# Designing an antibody Fv against a Roseivirga Mut7-C RNAse domain-containing protein

A surface rich in lysine and arginine poses a problem of balance. Its charges invite salt bridges, but water already solvates them well, and a binder must also accommodate the exposed backbone and nonpolar groups between them. Our target, a Mut7-C RNAse domain-containing protein from Roseivirga, presents such a surface across loops, helices and a short stretch of strand.

Target sequence: MRCSSGKIQYDSQQLAEDALIDQHIYKGFAEHQGPQNVYECRDCGYWHMTSKNAERLPRLQEMIDSGEMRKKQQASQWERRF

Starting Fv: VH: DVQLQESGPGLVKPSQSLSLTCSVTGYSIDDDFYWSWIRQFPGNKLEWMGYIYDGEVAGFNPSLKSRFSITRDTSKNQFFLKLNSVTTEDTATYYCTRMADFLDLADFWGQGTSVTVSS VL: DIQLTQTTSSLSASLGDRVTISCRASQDIFAYLNWYQQKPDGTVKLLIYYTNILESGVPSRFTASGSGRDYSLAISNLEQEDIATYFCQQYLGLLITFGGGTKLEIK

Backbone model:
Amino acid sequence: MRCSSGKIQYDSQQLAEDALIDQHIYKGFAEHQGPQNVYECRDCGYWHMTSKNAERLPRLQEMIDSGEMRKKQQASQWERRF
Amino acid sequence: DVQLQESGPGLVKPSQSLSLTCSVTGYSIDDDFYWSWIRQFPGNKLEWMGYIYDGEVAGFNPSLKSRFSITRDTSKNQFFLKLNSVTTEDTATYYCTRMADFLDLADFWGQGTSVTVSS
Amino acid sequence: DIQLTQTTSSLSASLGDRVTISCRASQDIFAYLNWYQQKPDGTVKLLIYYTNILESGVPSRFTASGSGRDYSLAISNLEQEDIATYFCQQYLGLLITFGGGTKLEIK
């Protein structure tokens, strides 16, 4: 489902965050590319992703800092080759 | 309602540059979405060319790398395609599109503009 | 690059029929697949996104399914306005690609 804003509607904060992480893994975004955080929409009551947040989602930042995001992105690229 | 409309010359000579304009109404191009160019060759094959976000090229088809650019003018709510060094293989119908937030789904398309590259 | 193959380039059916259009990816695309309708006048609209989610304003007689490499679009109770070419499009990774299209005609 999509909001009148055109953004995808996620039923919960956790679902939006999980989708954000999956997008980074499968799309292979560089650190400052793609969605950076999630928010609850006052107009539709669902959760959306955004790249226009001043602060990055803590879970995403932790995965970047630890190298886990790069590792998962590489693993995803390897799976696609098979 | 969001509307996109392509404009530009329908005929371009080989080795010259192709320049197209997308005029957008009903939505600000300075908002959260991606603004894209897609072309359709004779025989119906669709090719995504690239898109911009926040005034910067956020992705592009590598086959077009050095020939391709997208820019915008937020005061006119327009974005532009420039394709350098065209050949007859660039003959196509060119569409501008809005691509939804991070899902690369083109939810609004222009009507398309035909461009022929010929001597 | 991820190739999408729509093996049926042209399809002829009768009003009221049910048809299915197939799209096969060259690799697993993890449900990152959209469907578009291009009318004879060249206008294009989004029908379905993320494999099976119906875009607002699209009639419920359009449905879709798939996983892995194999995806399909189904149209039931065919109507005259369904005369169009249907394209699948994938968005795994940063390079977007489209299928070759399936032209639907009413006989």
């Amino acid at each position: 489902m999509r909001c009148s804003s055109g953004k995808i509607q996620y039923d919960s904060q956790q679902l939006a965050e999980d989708a954000l992480i999956d997008q980074h893994i499968y799309k292979g975004f560089a650190e400052h590319q793609g969605p950076q955080n999630v928010y609850e929409c006052r107009d539709c009551g669902y959760w959306h992703m955004t790249s226009k947040n001043a602060e990055r989602l803590p879970r995403l930042q932790e995965m970047i800092d630890s190298g886990e995001m790069r590792k998962k992105q590489q693993a995803s690229q390897w799976e696609r080759r098979f | 309602d969001v509307q996109l409309q392509e404009s530009g010359p329908g005929l371009v000579k080989p080795s010259q540059s192709l320049s197209l304009t997308c005029s957008v109404t009903g939505y600000s191009i300075d908002d959260d979405f991606y603004w894209s160019w897609i072309r359709q060759f004779p025989g119906n094959k669709l090719e995504w060319m690239g898109y911009i976000y926040d005034g910067e090229v956020a992705g592009f088809n590598p086959s077009l790398k050095s020939r391709f650019s997208i820019t915008r003018d937020t005061s006119k709510n327009q974005f532009f395609l420039k394709l350098n060094s065209v050949t007859t293989e660039d003959t196509a119908t060119y569409y501008c599109t809005r691509m939804a937030d991070f899902l690369d789904l083109a939810d609004f398309w222009g009507q398309g503009t035909s461009v022929t590259v010929s001597s | 690059d991820i190739q999408l193959t729509q093996t049926t380039s042209s399809l002829s059916a009768s009003l009221g029929d049910r048809v299915t259009i197939s799209c096969r990816a060259s690799q697993d695309i993890f449900a990152y697949l959209n469907w578009y309708q291009q009318k004879p006048d060249g206008t294009v609209k989004l029908l379905i996104y993320y494999t099976n989610i119906l875009e607002s304003g699209v009639p419920s007689r359009f449905t879709a399914s798939g996983s892995g490499r194999d995806y399909s679009l189904a149209i039931s109770n065919l109507e005259q306005e369904d005369i169009a070419t249907y394209f699948c499009q994938q968005y795994l990774g940063l390079l977007i690609t489209f299928g070759g299209g399936t032209k639907l005609e009413i006989k």

All structures and changes in binding described here are computed predictions, not laboratory measurements. Binder residues carry the prefix HC (heavy chain) or LC (light chain), and unprefixed residues belong to the target. Numbering runs sequentially along each chain and follows no antibody scheme. Each variant is made from, and compared with, the best design so far, called the incumbent.

1. HC D104Q replaces a CDR-H3 aspartate that forms a salt bridge with target Lys27. The binder bearing it is predicted to engage the target more tightly than the starting design does, and becomes the incumbent. The glutamine rests against Gln23, while HC Asp101 gains a hydrogen bond to the Ile8 backbone. A better-seated loop may outweigh the lost ion pair.

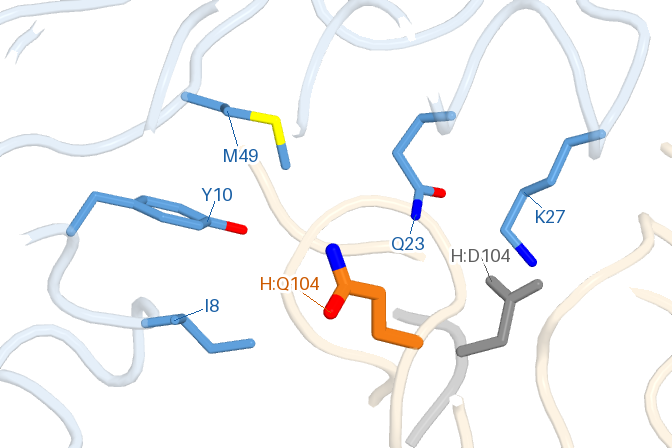
HC D104Q, with the old side chain gray, the new one orange, and target Ile8, Tyr10, Gln23, Lys27 and Met49 blue. Here and below, any dashes link polar atoms that lie close in one sampled model; only those that persist from model to model count as bonds in the text.

2. HC F102R + LC F30Y changes two phenylalanines, the first lying against Gly34, Pro35, Met49, Thr50 and Ser51, the second against Tyr26. This variant is a weaker predicted binder and is dropped. The binder shifts, the arginine moves to Ala19, and the tyrosine finds no lasting contact. The uncharged patch probably suits a ring better than a cation, though either mutation could contribute.

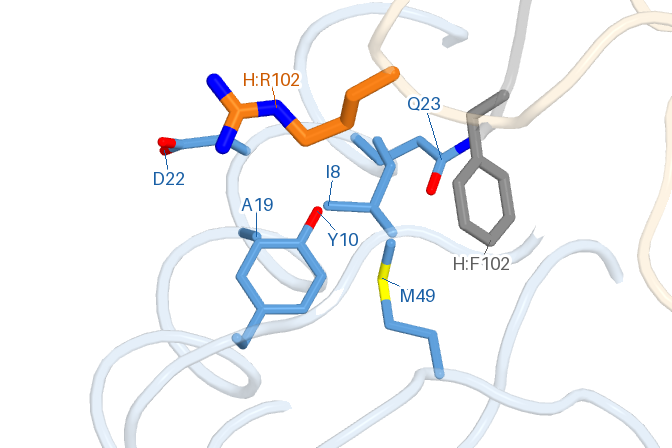
HC F102R, with the old binder laid onto the new pose, near target Ala19, Asp22, Gln23 and Met49.

3. HC Y34P + HC L105F alters a CDR-H1 tyrosine that grazes Phe29 and Gly34, and a CDR-H3 leucine that contacts Arg2 and Ile8. With this pair, predicted affinity rises, and both are carried forward. The proline makes no stable contact, the phenylalanine keeps the leucine's partners, and HC Asp54 gains a salt bridge to Lys52. The larger ring may cover its partners better, or proline may favorably restrain CDR-H1.

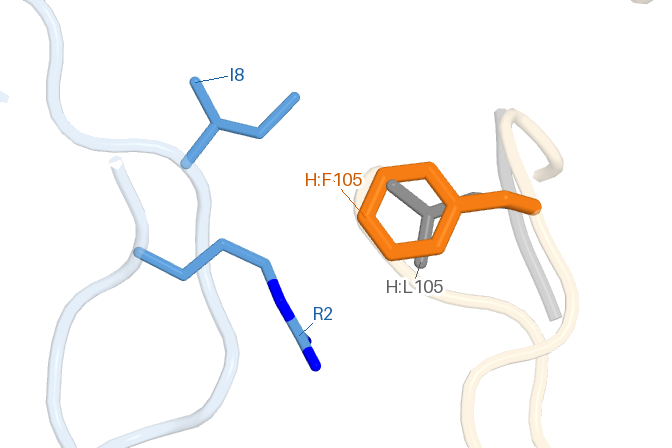
HC L105F beside target Arg2 and Ile8.

4. HC Y51Q + LC L92Y + LC G93D replaces a tyrosine that brushes Phe29 and Gln33, a leucine against Tyr26, and a glycine whose backbone hydrogen-bonds to Lys27. When these enter the binder, predicted affinity falls sharply, so the incumbent stands. LC Tyr92 reaches Tyr26 and Arg80, but neither HC Gln51 nor LC Asp93 holds a contact. One possibility is that CDR-L3 needs glycine's flexibility to present its backbone to Lys27.

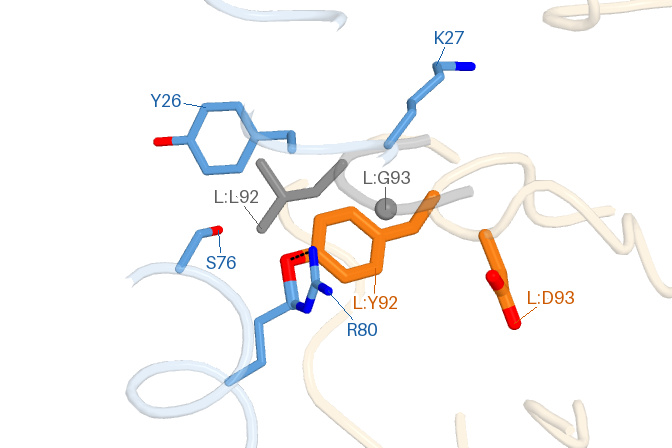
LC L92Y + LC G93D with target Tyr26, Lys27, Ser76 and Arg80.

5. HC D30N + HC F102L + LC G93M changes an aspartate at the edge of Lys52, the ring on the Pro35 and Met49 patch, and the glycine bonded to Lys27. The resulting binder is modelled to engage the target less tightly and is set aside. HC Asn30 bonds to Lys52 through its backbone, HC Leu102 retains only Pro35, and LC Met93 exchanges Lys27 for Arg80. Reduced coverage of the patch and the lost Lys27 bond are both plausible costs.

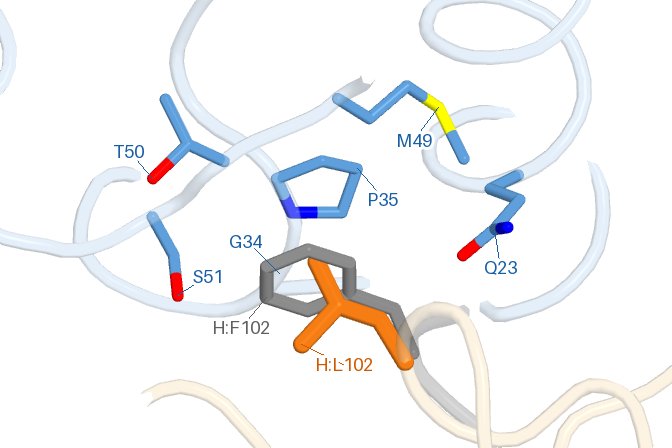
HC F102L with target Gly34, Pro35, Met49, Thr50 and Ser51.

6. LC Q27W replaces a CDR-L1 glutamine that just reaches Arg80. The variant is predicted to be about as effective a binder as the incumbent, which is retained. Tryptophan spreads over Glu79, Arg80 and Phe82, but LC Tyr32 loses its hydrogen bond to Asp22 and LC Tyr49 its packing against Met1. Gains and losses may simply cancel.

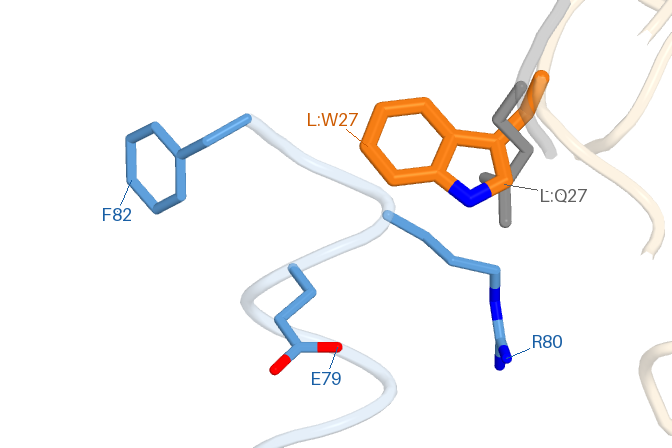
LC Q27W with target Glu79, Arg80 and Phe82.

7. HC D101Y + LC L92Q removes an aspartate that contacts Lys7 and hydrogen-bonds with Ile8 and Gln23, along with the leucine against Tyr26. With these mutations, computed affinity falls steeply, and neither is kept. The binder can no longer be placed reliably, so its new contacts are unknown. A bulky ring may be unable to replace a compact hydrogen-bond acceptor, but the leucine's loss could also matter.

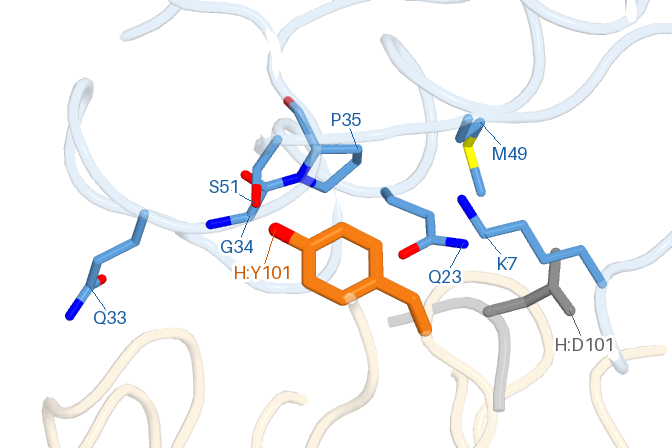
HC D101Y, laid onto the earlier design's pose, near target Lys7, Gln23, Pro35 and Met49.

8. HC D101R + LC Y49N changes the same aspartate and a framework tyrosine that lies along Met1 and Arg2, bonding to their backbone. When both go into the binder, predicted affinity drops greatly, and the incumbent remains. No dependable binding arrangement emerges. Arginine would bring positive charge near Lys7, and asparagine is probably too short to reproduce the tyrosine's contacts.

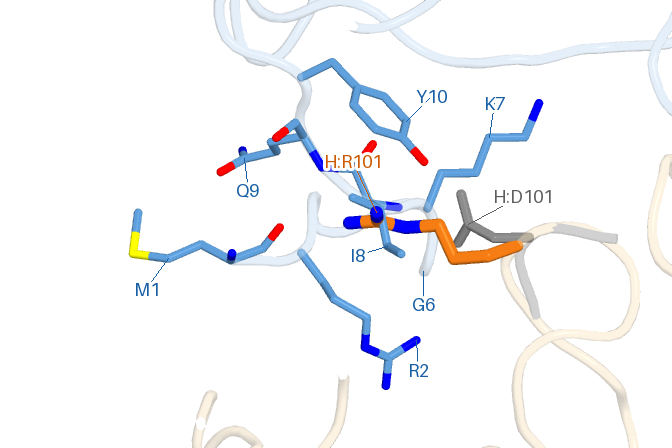
HC D101R, laid onto the earlier design's pose, near target Arg2, Gly6, Lys7 and Ile8.

9. LC L92N + LC G93S replaces the CDR-L3 leucine against Tyr26 and the glycine bonded to Lys27. The binder bearing them is expected to engage the target less tightly and is discarded. The asparagine's backbone bonds to Arg80, while the serine only skims Tyr26, Lys27 and Arg80. Even a small side chain may disturb the glycine position, and asparagine offers Tyr26 little nonpolar surface.

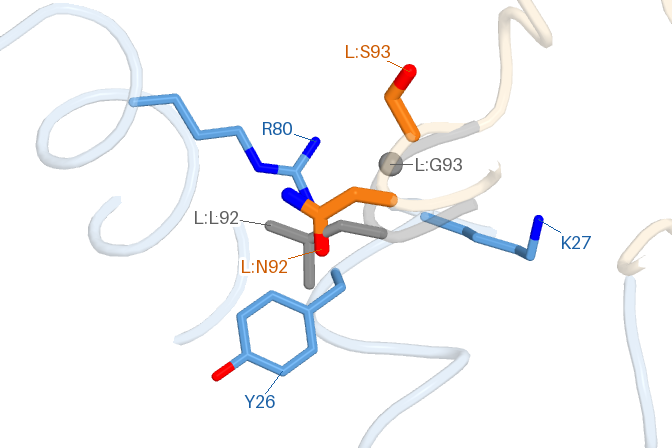
LC L92N + LC G93S with target Tyr26, Lys27 and Arg80.

10. HC D31Q + HC Y53K alters an aspartate in marginal contact with Lys52 and a CDR-H2 tyrosine that touches and hydrogen-bonds to Ser51. This variant is a stronger predicted binder and becomes the incumbent. The glutamine stays marginal, and the lysine preserves the Ser51 bond despite lying near the like charge of Lys52. These local contacts do not explain the gain, although new ones from HC Ala58 to Gln33 and HC Leu103 to Lys27 may help.

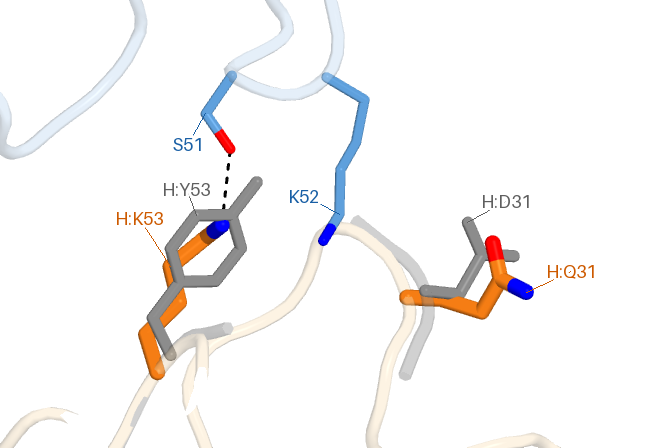
HC D31Q + HC Y53K with target Ser51 and Lys52.

11. HC F33L + HC A100Q changes a phenylalanine resting on Gly6 and an alanine that scarcely meets Arg2 and Gly6. With this pair, predicted affinity falls, leaving the incumbent in place. Leucine keeps the Gly6 contact and glutamine bonds to the backbone of Gly6 and Ile8, but HC Asp32 loses contacts with Thr50 and Ser51. In this background, the new bonds apparently fail to repay the adjustments around them.

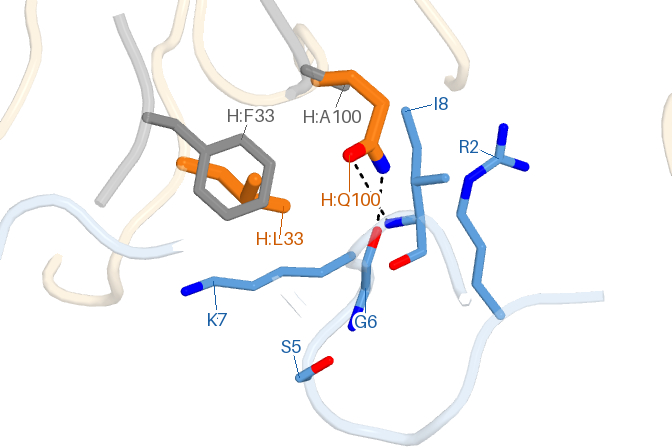
HC F33L + HC A100Q with target Arg2, Ser5, Gly6, Lys7 and Ile8.

12. HC D107Y + LC Y49F + LC E55R replaces both acids that form salt bridges with Arg2, and the tyrosine that bonds to the Met1 backbone and contacts Arg2 and Ile8. When these are introduced, predicted affinity falls a long way, and all are dropped. The modelled complex is too uncertain to assign contacts. The likeliest cause is electrostatic, since Arg2 loses its counter-charges and would face another arginine.

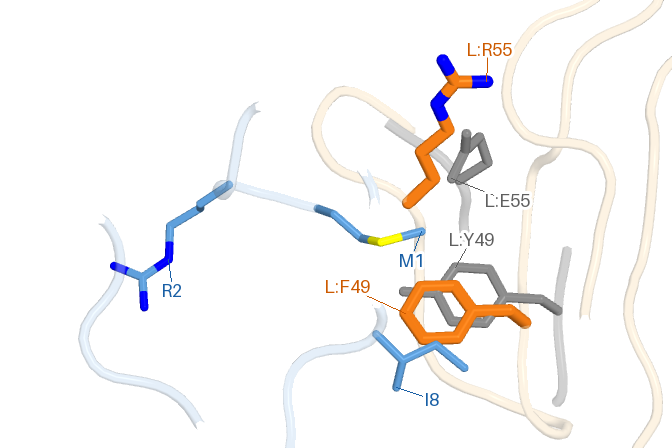
LC Y49F + LC E55R with target Met1, Arg2 and Ile8.

13. HC A100Q + LC T51A changes the alanine bordering Arg2 and Gly6 and a CDR-L2 threonine with no persistent target contact. The binder bearing them is predicted to engage the target far less tightly and is not kept. Glutamine bonds to the Gly6 backbone and touches Ile8, while the binder repositions and HC Asp32 loses its hydrogen bonds to Thr50 and the Ser51 backbone. The contacts do not account for so large a loss, and the threonine may matter indirectly.

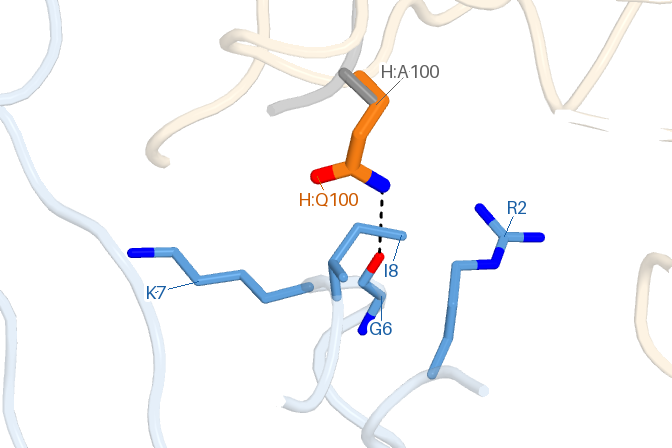
HC A100Q with target Arg2, Gly6, Lys7 and Ile8.

14. HC F102I + HC F105W + LC F30T replaces three phenylalanines, which respectively cover the Pro35 and Met49 patch, lie against Arg2 and Ile8, and graze Tyr26. This variant is a much weaker predicted binder, so the incumbent stays. Its orientation on the target is unresolved. Isoleucine may cover the patch poorly, as leucine does, and tryptophan may be too large, but the effects cannot be separated.

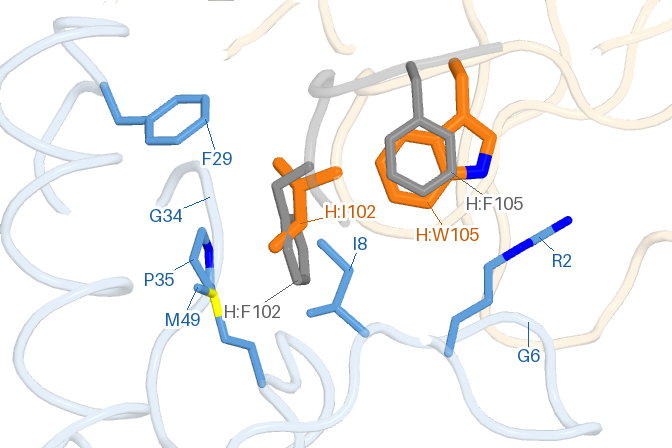
HC F102I + HC F105W with target Arg2, Ile8, Gly34, Pro35 and Met49.

15. LC Y91D replaces a CDR-L3 tyrosine whose backbone hydrogen-bonds to Lys27. With this mutation, computed affinity falls, and the incumbent is unchanged. The backbone bond survives, but HC Asp32 no longer lies against Lys7, nor HC Ala58 against Gln33. In this background, the ring may help position the heavy chain.

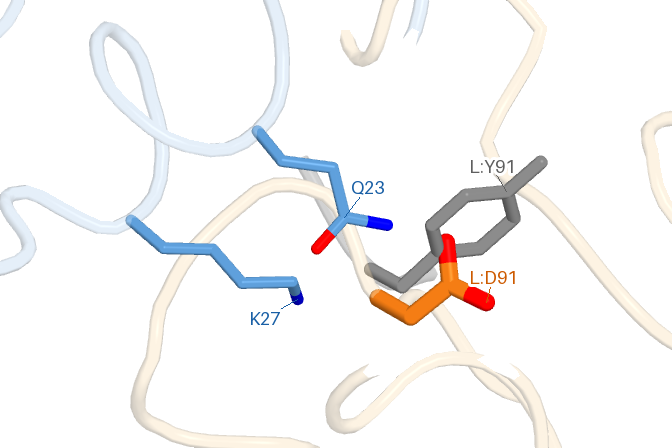
LC Y91D with target Gln23 and Lys27.

16. HC F33L + HC A100Q + LC Y91D combines variants 11 and 15, changing the phenylalanine on Gly6, the alanine near Arg2 and Gly6, and the tyrosine bonded to Lys27. When all three go into the binder, predicted affinity rises, and they are kept. Leucine still meets Gly6, glutamine bonds to the Gly6 and Ile8 backbone, and aspartate retains the backbone bond to Lys27. The binder also shifts, and HC Asp32 trades hydrogen bonds to Thr50 and the Ser51 backbone for a salt bridge with Lys52. Changes that are unfavorable apart may together permit a new seating on the target.

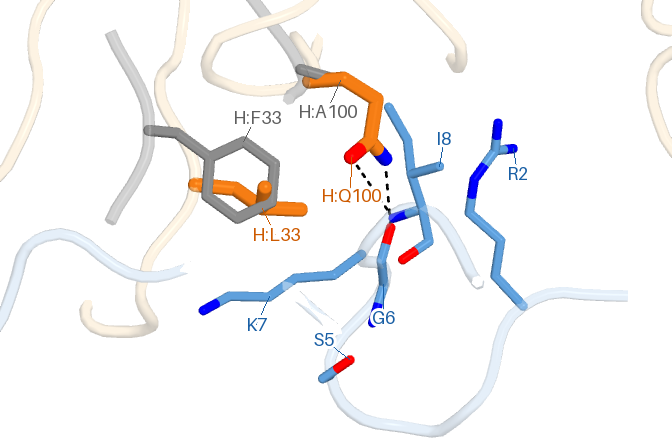
HC F33L + HC A100Q beside target Arg2, Ser5, Gly6, Lys7 and Ile8.

The best design overall is variant 16, which carries HC D31Q + F33L + Y34P + Y53K + A100Q + D104Q + L105F and LC Y91D. It is predicted to bind far more strongly than the starting Fv, and its interface is modelled with confidence.

Final Fv: VH: DVQLQESGPGLVKPSQSLSLTCSVTGYSIDQDLPWSWIRQFPGNKLEWMGYIKDGEVAGFNPSLKSRFSITRDTSKNQFFLKLNSVTTEDTATYYCTRMQDFLQFADFWGQGTSVTVSS VL: DIQLTQTTSSLSASLGDRVTISCRASQDIFAYLNWYQQKPDGTVKLLIYYTNILESGVPSRFTASGSGRDYSLAISNLEQEDIATYFCQQDLGLLITFGGGTKLEIK

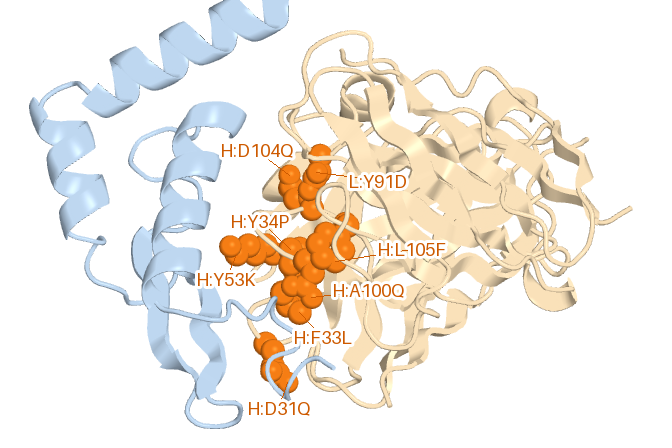
The final complex, with the target pale blue, the binder pale orange, and side chains that differ from the start as orange spheres.

The predictions favor a binder with aromatic CDR-H3 anchors: HC Phe102 across Gly34, Pro35 and Met49 to Ser51, and HC Phe105 against Arg2 and Ile8. They also favor acids facing the target's basic loops, with HC Asp107 and LC Glu55 at Arg2, HC Asp32 at Lys7 and Lys52, and HC Asp54 at Lys52. Charge matching is not a universal rule, however, since neutral glutamine is preferred to aspartate at HC 104 and lysine is accommodated at HC 53. On the helical side, nonpolar LC Phe30 and LC Leu92 cover Tyr26 and Arg80. HC Gln100 supplies hydrogen bonds to the backbone of Gly6 and Ile8, but among these variants it is favored only alongside both HC Leu33 and LC Asp91.

The predictions argue against charged or aliphatic replacements for HC Phe102, bulky or basic ones for HC Asp101, polar ones for LC Leu92, added side chains at LC Gly93, and removal of the acids around Arg2. Each of these cautions rests on variants with several mutations. Extra peripheral contact, as with tryptophan at LC 27, brings no predicted gain. What the predictions favor is preserving the aromatic anchors and the acids around them, while judging other mutations in combination.